Scientist: The target is CSEP0137, a putative effector protein from Blumeria: MKLLHQASIIAFLCHLVTVSATRHYVCPQGKTFEEEYIEGLRDDVIYRRQTLLRVIGVHDTRPLYEIENVTVGSVTHYFVLSIDLPTMAFQVMEKAGDNYLECDLR

The starting binder is a nanobody: QVQLVESGGGLVQAGGSLRLSCAASGFTSPILLMAWYRQAPGKEREWVAAIVSDDGKTKYADSVKGRFTISRDNAKNTVYLQMNSLKPEDTAVYYCYVVSEYDYWGQGTQVTVSA

This is the structural model for those sequences.
């Protein structure tokens, strides 16, 4: 009993440490978002009766949801969640002016 | 207050047709996109068709392409789904979905296709 209990606790803790290593979306301007935070926003869009995020545009069948914005000098950078309605695939992007740049999951 | 009212569902035999309507009201911002989703018992909600408000471009799921037609009356803010050559596999609750400053789901309308 003691040995099995100790082995189970150690194996569980090792998995928690490994799983708890958090990946981030890293945007070109340097802004980061935790992966779990972004997944929560995506789930809110898909499953809520009405999302809390403002839509800032639609590209084809992809609504663009504003996560937040930040102004650096005279330029405002918008961080957006893009969801492809047919597939539910998503991207995190940074919008600066007319340019959309993908944020990479690292 | 935003409202989406679906209508036109019902019971139909395989090979038949139905026309769904979704009337959108109470929007204070432009509607950017309107779409239909469906959910069959025990399955996840799936996208069926969409129409972009500005240019009228349409897209369809492969399972309905050639049989279903999405269209819109911009003056009435109403989207339609013409469903032809219906199959039992098309049986589902059909939901209207509208994207404006926020997005919104309708309450759904039942479509039942009997063999």
């Amino acid at each position: 009993m003691k040995l099995l209990h100790q082995a189970s606790i150690i194996a569980f803790l090792c998995h928690l440490v490994t799983v708890s290593a958090t990946r981030h979306y890293v945007c070109p301007q340097g802004k980061t978002f935790e992966e779990e935070y972004i997944e929560g926003l995506r789930d809110d869009v898909i499953y809520r009766r009405q999302t809390l995020l403002r839509v800032i545009g639609v590209h084809d069948t992809r609504p663009l949801y504003e996560i937040e914005n930040v102004t650096v000098g005279s330029v405002t950078h918008y961080f957006v969640l893009s969801i492809d309605l047919p597939t539910m695939a998503f991207q995190v992007m940074e919008k600066a002016g007319d340019n959309y740049l993908e944020c990479d999951l690292r | 207050q935003v409202q989406l009212v679906e209508s036109g569902g019902g019971l139909v035999q395989a090979g038949g047709s139905l026309r769904l309507s979704c009337a959108a009201s109470g929007f204070t911002s432009p509607i950017l996109l309107m779409a239909w989703y469906r959910q069959a018992p025990g399955k996840e909600r799936e996208w069926v068709a969409a129409i972009v408000s500005d240019d009228g471009k349409t897209k369809y799921a492969d399972s309905v392409k050639g049989r279903f037609t999405i269209s819109r009356d911009n003056a009435k803010n109403t989207v339609y789904l013409q469903m032809n050559s219906l199959k039992p596999e098309d049986t589902a609750v059909y939901y209207c979905y509208v994207v404006s400053e926020y997005d919104y789901w309708g309450q759904g309308t039942q479509v039942t296709v009997s063999a």

Where do they meet?

Colleague: Numbering each chain sequentially, the site covers target residues 45 to 65, much of it loop, along with L85, P86 and M88. The binder's CDR3 runs along target residues 50 to 55, CDR1 and CDR2 lie near 57 to 61, and framework side chains reach L85 and P86. All the structures and binding changes here are computed predictions rather than observations.

Scientist: The opening round makes L33F in CDR1, where leucine rests against the target's V58, T61 and L85. What happens?

Colleague: It ranks far below the starting design, and no reliable bound structure emerges. The rigid ring may be too bulky for that space.

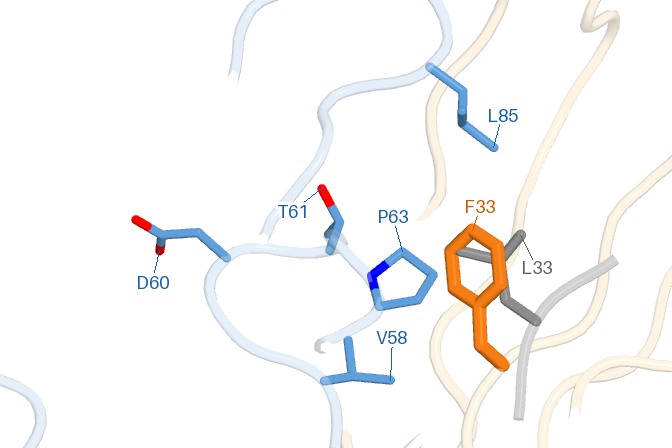
L33F near target V58, T61 and L85, with the old side chain gray, the new one orange and target residues blue. Dashes in these pictures mark polar contacts in a single prediction; a bond that most other predictions lack is treated as absent in the text.

Scientist: What about L33R, replacing the same leucine?

Colleague: Predicted affinity falls sharply, again without a dependable pose. A charge is probably unwelcome against the target's nonpolar V58 and L85.

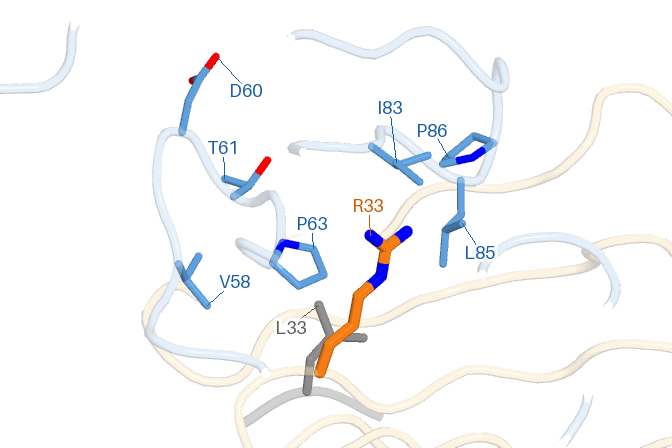
L33R with target V58, D60, T61 and L85.

Scientist: In CDR2, K59 forms a salt bridge with the target's D60 and leans on its T61. How does K59Y fare?

Colleague: It comes out ahead in the prediction and becomes the incumbent, the best design so far. Tyrosine hydrogen-bonds to target D60 and still touches T61, although binder D103 loses a hydrogen bond to target T51. The ring may offer a firmer surface than a flexible lysine while keeping a polar link.

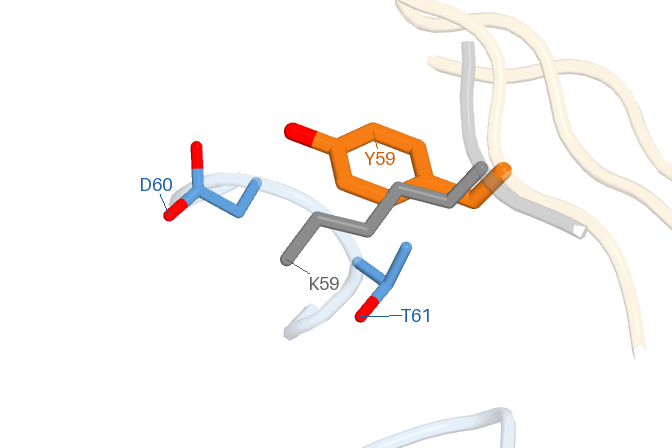
K59Y beside target D60 and T61.

Scientist: Then Y59I replaces that tyrosine, with its links to target D60 and T61.

Colleague: That is expected to reduce affinity, so tyrosine stays. Isoleucine touches target T61 but cannot hydrogen-bond to D60. Binder V52 also loses contact with that aspartate, while binder K57 gains a salt bridge to it. I infer that nonpolar contact alone is not enough at position 59.

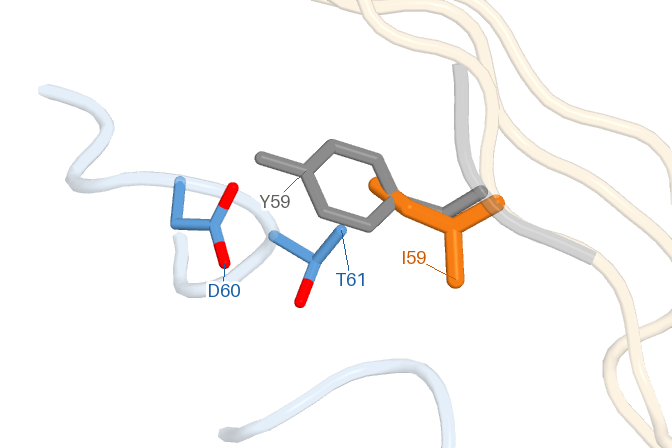
Y59I beside target D60 and T61.

Scientist: This round combines L32I, Y97W and Y102S. L32 touches target G57 and V58, Y97 hydrogen-bonds to target Y65 and rests on L85, and Y102 lies across target L52, L53 and R54.

Colleague: The combination ranks far lower than the incumbent, and its placement is uncertain. Serine would give up a broad aromatic surface, and tryptophan lacks tyrosine's hydroxyl, but no single mutation can be blamed.

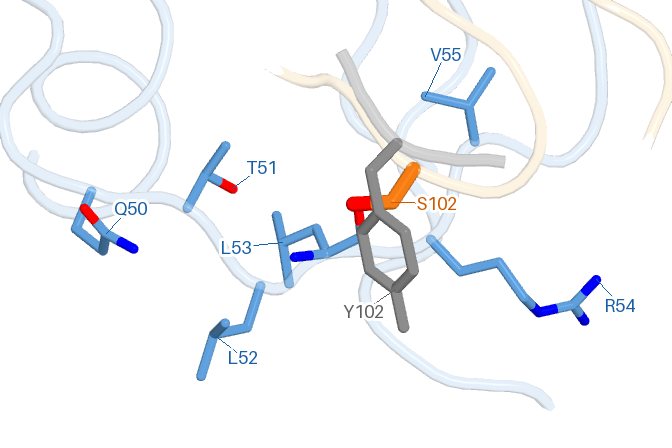
Y102S alongside target residues Q50 to V55.

Scientist: How about L32N, Y59W and D103P together? In the incumbent, L32 meets target G57 and V58, Y59 meets target D60 and T61, and D103 touches and hydrogen-bonds to target Y65.

Colleague: They are predicted to destabilize the complex greatly, leaving no trustworthy pose. Asparagine makes a nonpolar contact polar, tryptophan adds bulk, and proline constrains the backbone and removes its amide hydrogen. Any of these could contribute.

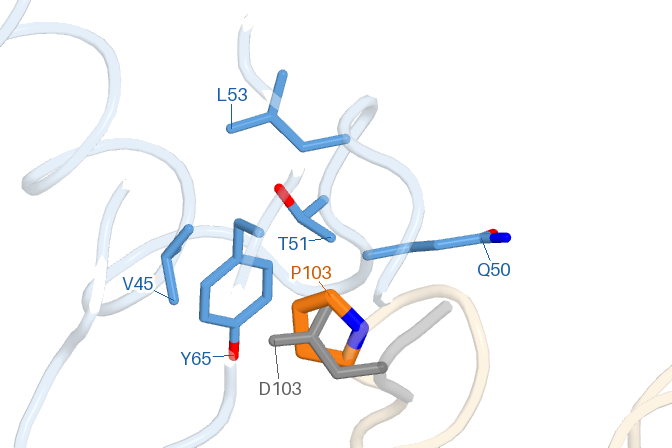
D103P laid onto the earlier design's pose, near target Q50, T51 and Y65.

Scientist: Next come L32I, L33P and Y97G. The two leucines cover target G57, V58 and L85 between them, and Y97 bridges target Y65 and L85.

Colleague: This variant finishes far behind in the prediction, with no convincing bound arrangement. Glycine deletes a whole ring and proline may distort CDR1, though their effects cannot be separated from each other or from L32I.

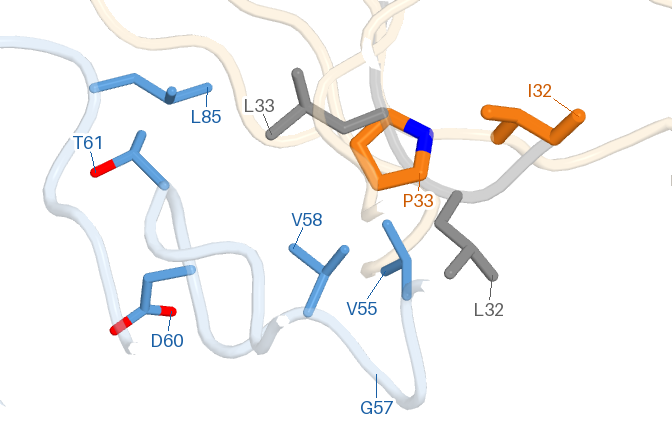
L33P and L32I laid onto the earlier design's pose, near target G57, V58, T61 and L85.

Scientist: And L33A alone? Here the leucine contacts target V58 and L85.

Colleague: Predicted affinity falls, and leucine is retained. Alanine still touches target V58 but no longer reaches L85. Elsewhere, binder Y104 gains a hydrogen bond to target Q50, while the contact between binder V52 and target D60 disappears, as does the salt bridge between binder E101 and target R54. Alanine is probably too small to fill the space.

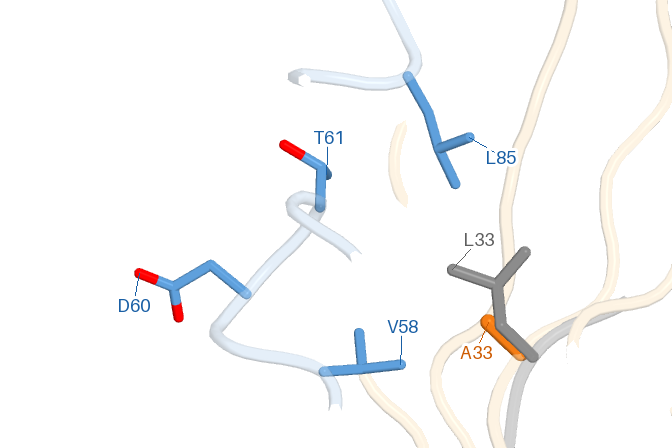
L33A with target V58, T61 and L85.

Scientist: Now S53N, D55S and E101D. The binder's S53 and D55, in CDR2, have no lasting target contact. E101, in CDR3, lies against target R54, forms a salt bridge with it, and makes a backbone hydrogen bond with target V55.

Colleague: The trio ranks higher and takes over as incumbent. Binder N53 and S55 still make no lasting contact. D101 keeps the backbone bond but loses its hold on target R54, and binder V99 picks up target V58. These contacts do not explain the gain, and no one mutation earns the credit. They do suggest that the salt bridge is dispensable.

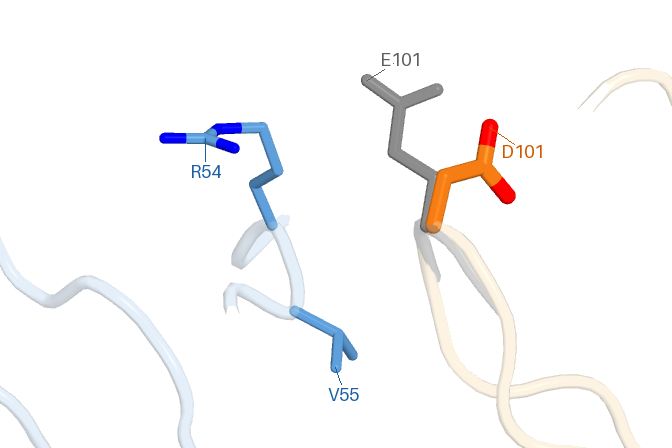
E101D near target R54 and V55.

Scientist: What does D103S do? The aspartate sits against target Y65 and hydrogen-bonds to it.

Colleague: Predicted affinity rises substantially, and serine is carried forward. It keeps both interactions with target Y65, while its backbone now hydrogen-bonds to target T51, including a main-chain pairing. Binder Y37 bonds to the backbone of target L85, binder Y59 settles against target D60, and binder Y102 reaches target Q50. Binder L32 and V99 let go of target G57 and V58, respectively. A small, uncharged residue probably lets the backbones approach without the cost of burying a carboxylate.

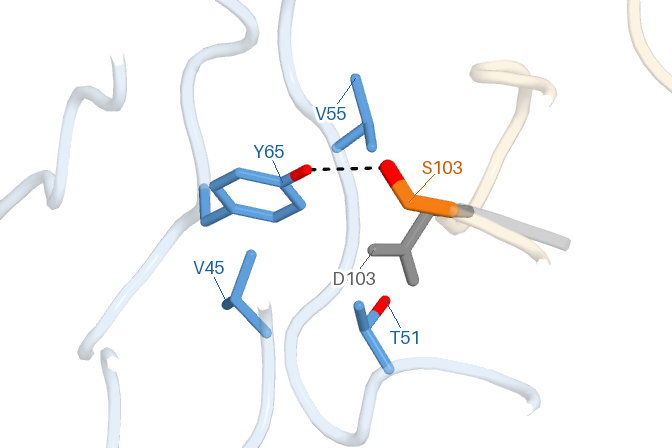
D103S with target V45, T51, V55 and Y65.

Scientist: The binder's V99 nestles against target V55 and P63. What about V99W?

Colleague: It is expected to reduce affinity severely, and the binding pose is unresolved. The likely problem is that a space suited to valine cannot hold an indole ring.

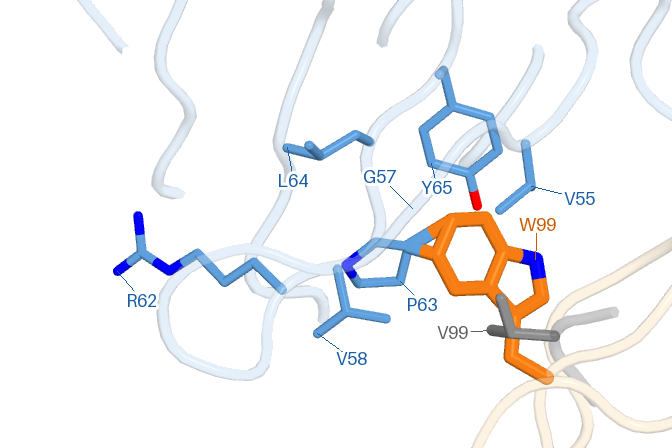
V99W among target V55, V58, P63 and Y65.

Scientist: S103G removes the side chain that contacts target Y65, at the position whose backbone pairs with target T51.

Colleague: It ranks about level with the incumbent, which keeps serine. Glycine preserves the backbone bonds to target T51 but loses Y65. Binder L33 gains target P63, binder Y37 touches target L85, and binder R45 bonds to the backbone of target I46, while binder W105 stops resting on target R49. This suggests that serine's advantage over aspartate comes more from backbone pairing and shedding the carboxylate than from its hydroxyl.

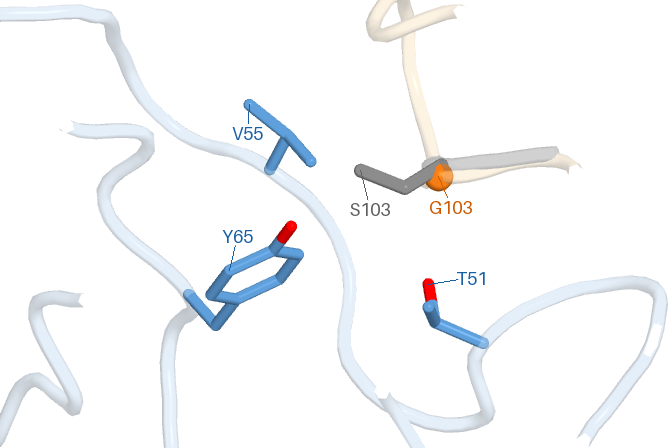
S103G near target T51, V55 and Y65.

Scientist: In CDR2, the binder's V52 touches target D60. How does V52R compare?

Colleague: Predicted affinity is essentially unchanged, so valine remains. Arginine lies against target V58 and D60 and hydrogen-bonds to their backbones, and binder Y37 touches target L85. The cost of ordering and desolvating a long, charged side chain may cancel those gains.

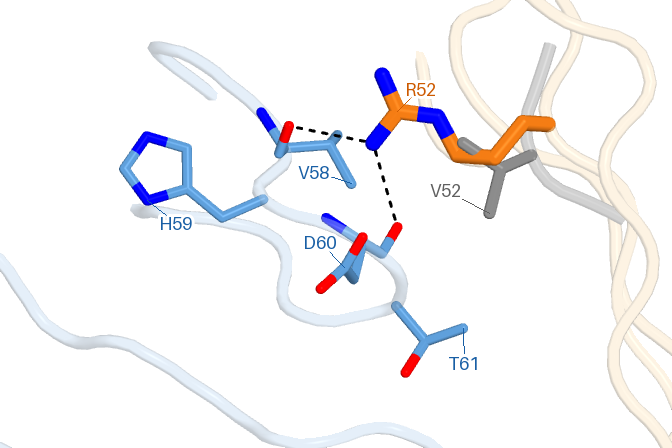
V52R with target V58, H59, D60 and T61.

Scientist: And S100L, where the CDR3 serine only grazes target V55?

Colleague: The prediction is roughly a tie, and the incumbent stands. Leucine likewise just brushes target V55, though binder Y37 again touches target L85. There seems to be little target surface within reach of position 100.

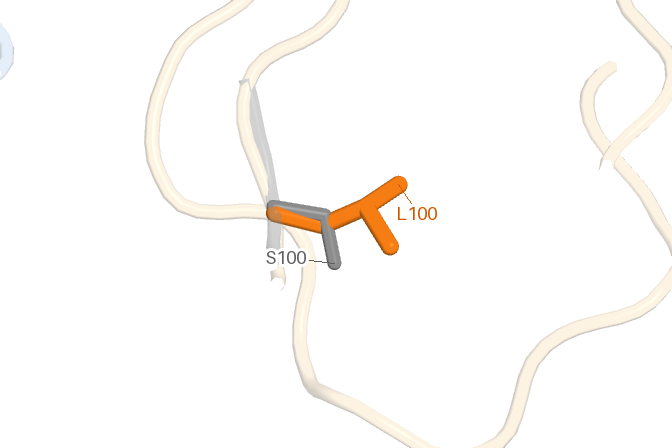
S100L, with no target residue close enough to be drawn.

Scientist: This round makes L33F in the current incumbent, where the leucine meets target V58, T61 and L85.

Colleague: It comes out behind in the prediction and is not kept, although this time it has a defined pose. Phenylalanine touches target T61 and L85 but loses V58, while binder Y37 gains contact with L85. Taken with alanine and arginine, that suggests leucine has the size, shape and nonpolar character this spot favors.

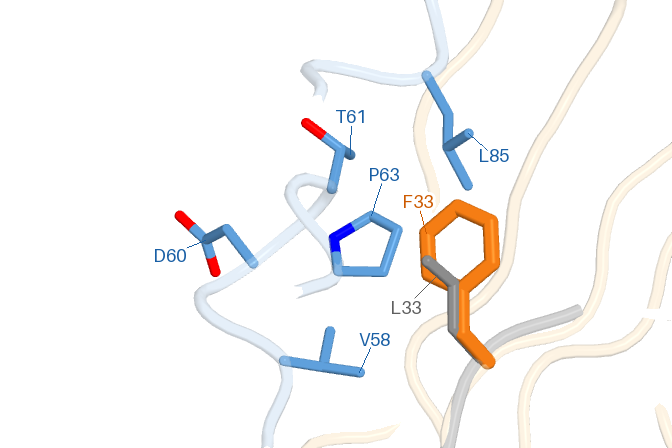
L33F with target V58, T61, P63 and L85.

Scientist: What about S100T, S103K and Y104F? S100 grazes target V55, S103 bonds to target T51 and Y65, and Y104 rests on target Q50.

Colleague: Together they rank far lower. T100 and F104 behave much like their predecessors. K103 keeps the backbone bonds to target T51, touches T51 and Y65, and hydrogen-bonds to the backbones of target V45 and R48, but loses the hydrogen bond to Y65. Binder L33 loses target T61, and binder Y102 loses target Q50. A large, charged residue at 103 is a plausible cause, but this round does not isolate it.

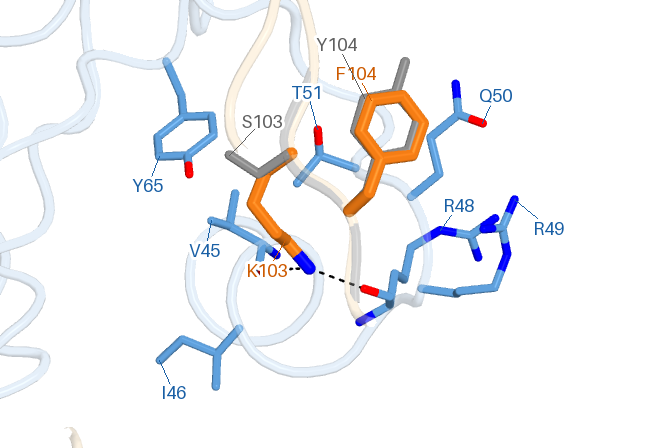
S103K and Y104F with target V45, R48, Q50, T51 and Y65.

Scientist: Which design is best overall?

Colleague: The one carrying S53N, D55S, K59Y, E101D and D103S. It ranks far higher than the start, and its interface is predicted with confidence.

Its sequence is: QVQLVESGGGLVQAGGSLRLSCAASGFTSPILLMAWYRQAPGKEREWVAAIVNDSGKTYYADSVKGRFTISRDNAKNTVYLQMNSLKPEDTAVYYCYVVSDYSYWGQGTQVTVSA

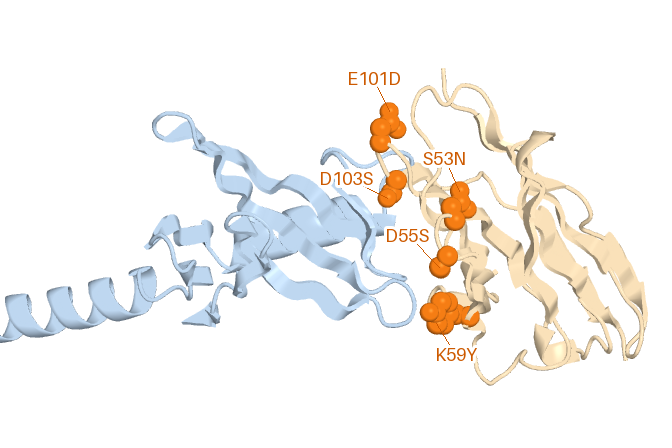
The whole final complex, with the target pale blue, the binder pale orange and side chains that differ from the start as orange spheres.

Scientist: So what does this target want from a binder?

Colleague: The predictions favor backbone pairing along its loop, with binder positions 101, 103 and 105 bonding to target V55, T51 and R49. Position 103 does best small and uncharged, as serine or glycine. They also favor moderately sized aliphatic residues, with binder L33 against target V58, T61 and L85, and binder V99 against target V55 and P63. At binder position 59, tyrosine suits target D60 and T61 better than lysine or isoleucine.

Aromatic residues carry much of the remaining modelled interface. Binder Y97 spans target Y65 and L85, Y102 covers target Q50 and L52 to R54, Y104 meets target Q50, and framework Y37 and W47 gather around target L85. None was changed alone, so their individual importance is uncertain.

The predictions argue against large rings at binder positions 33 and 99, alanine or arginine at 33, and aspartate at 103. Arginine at 52 and leucine at 100 are tolerated but bring no predicted gain.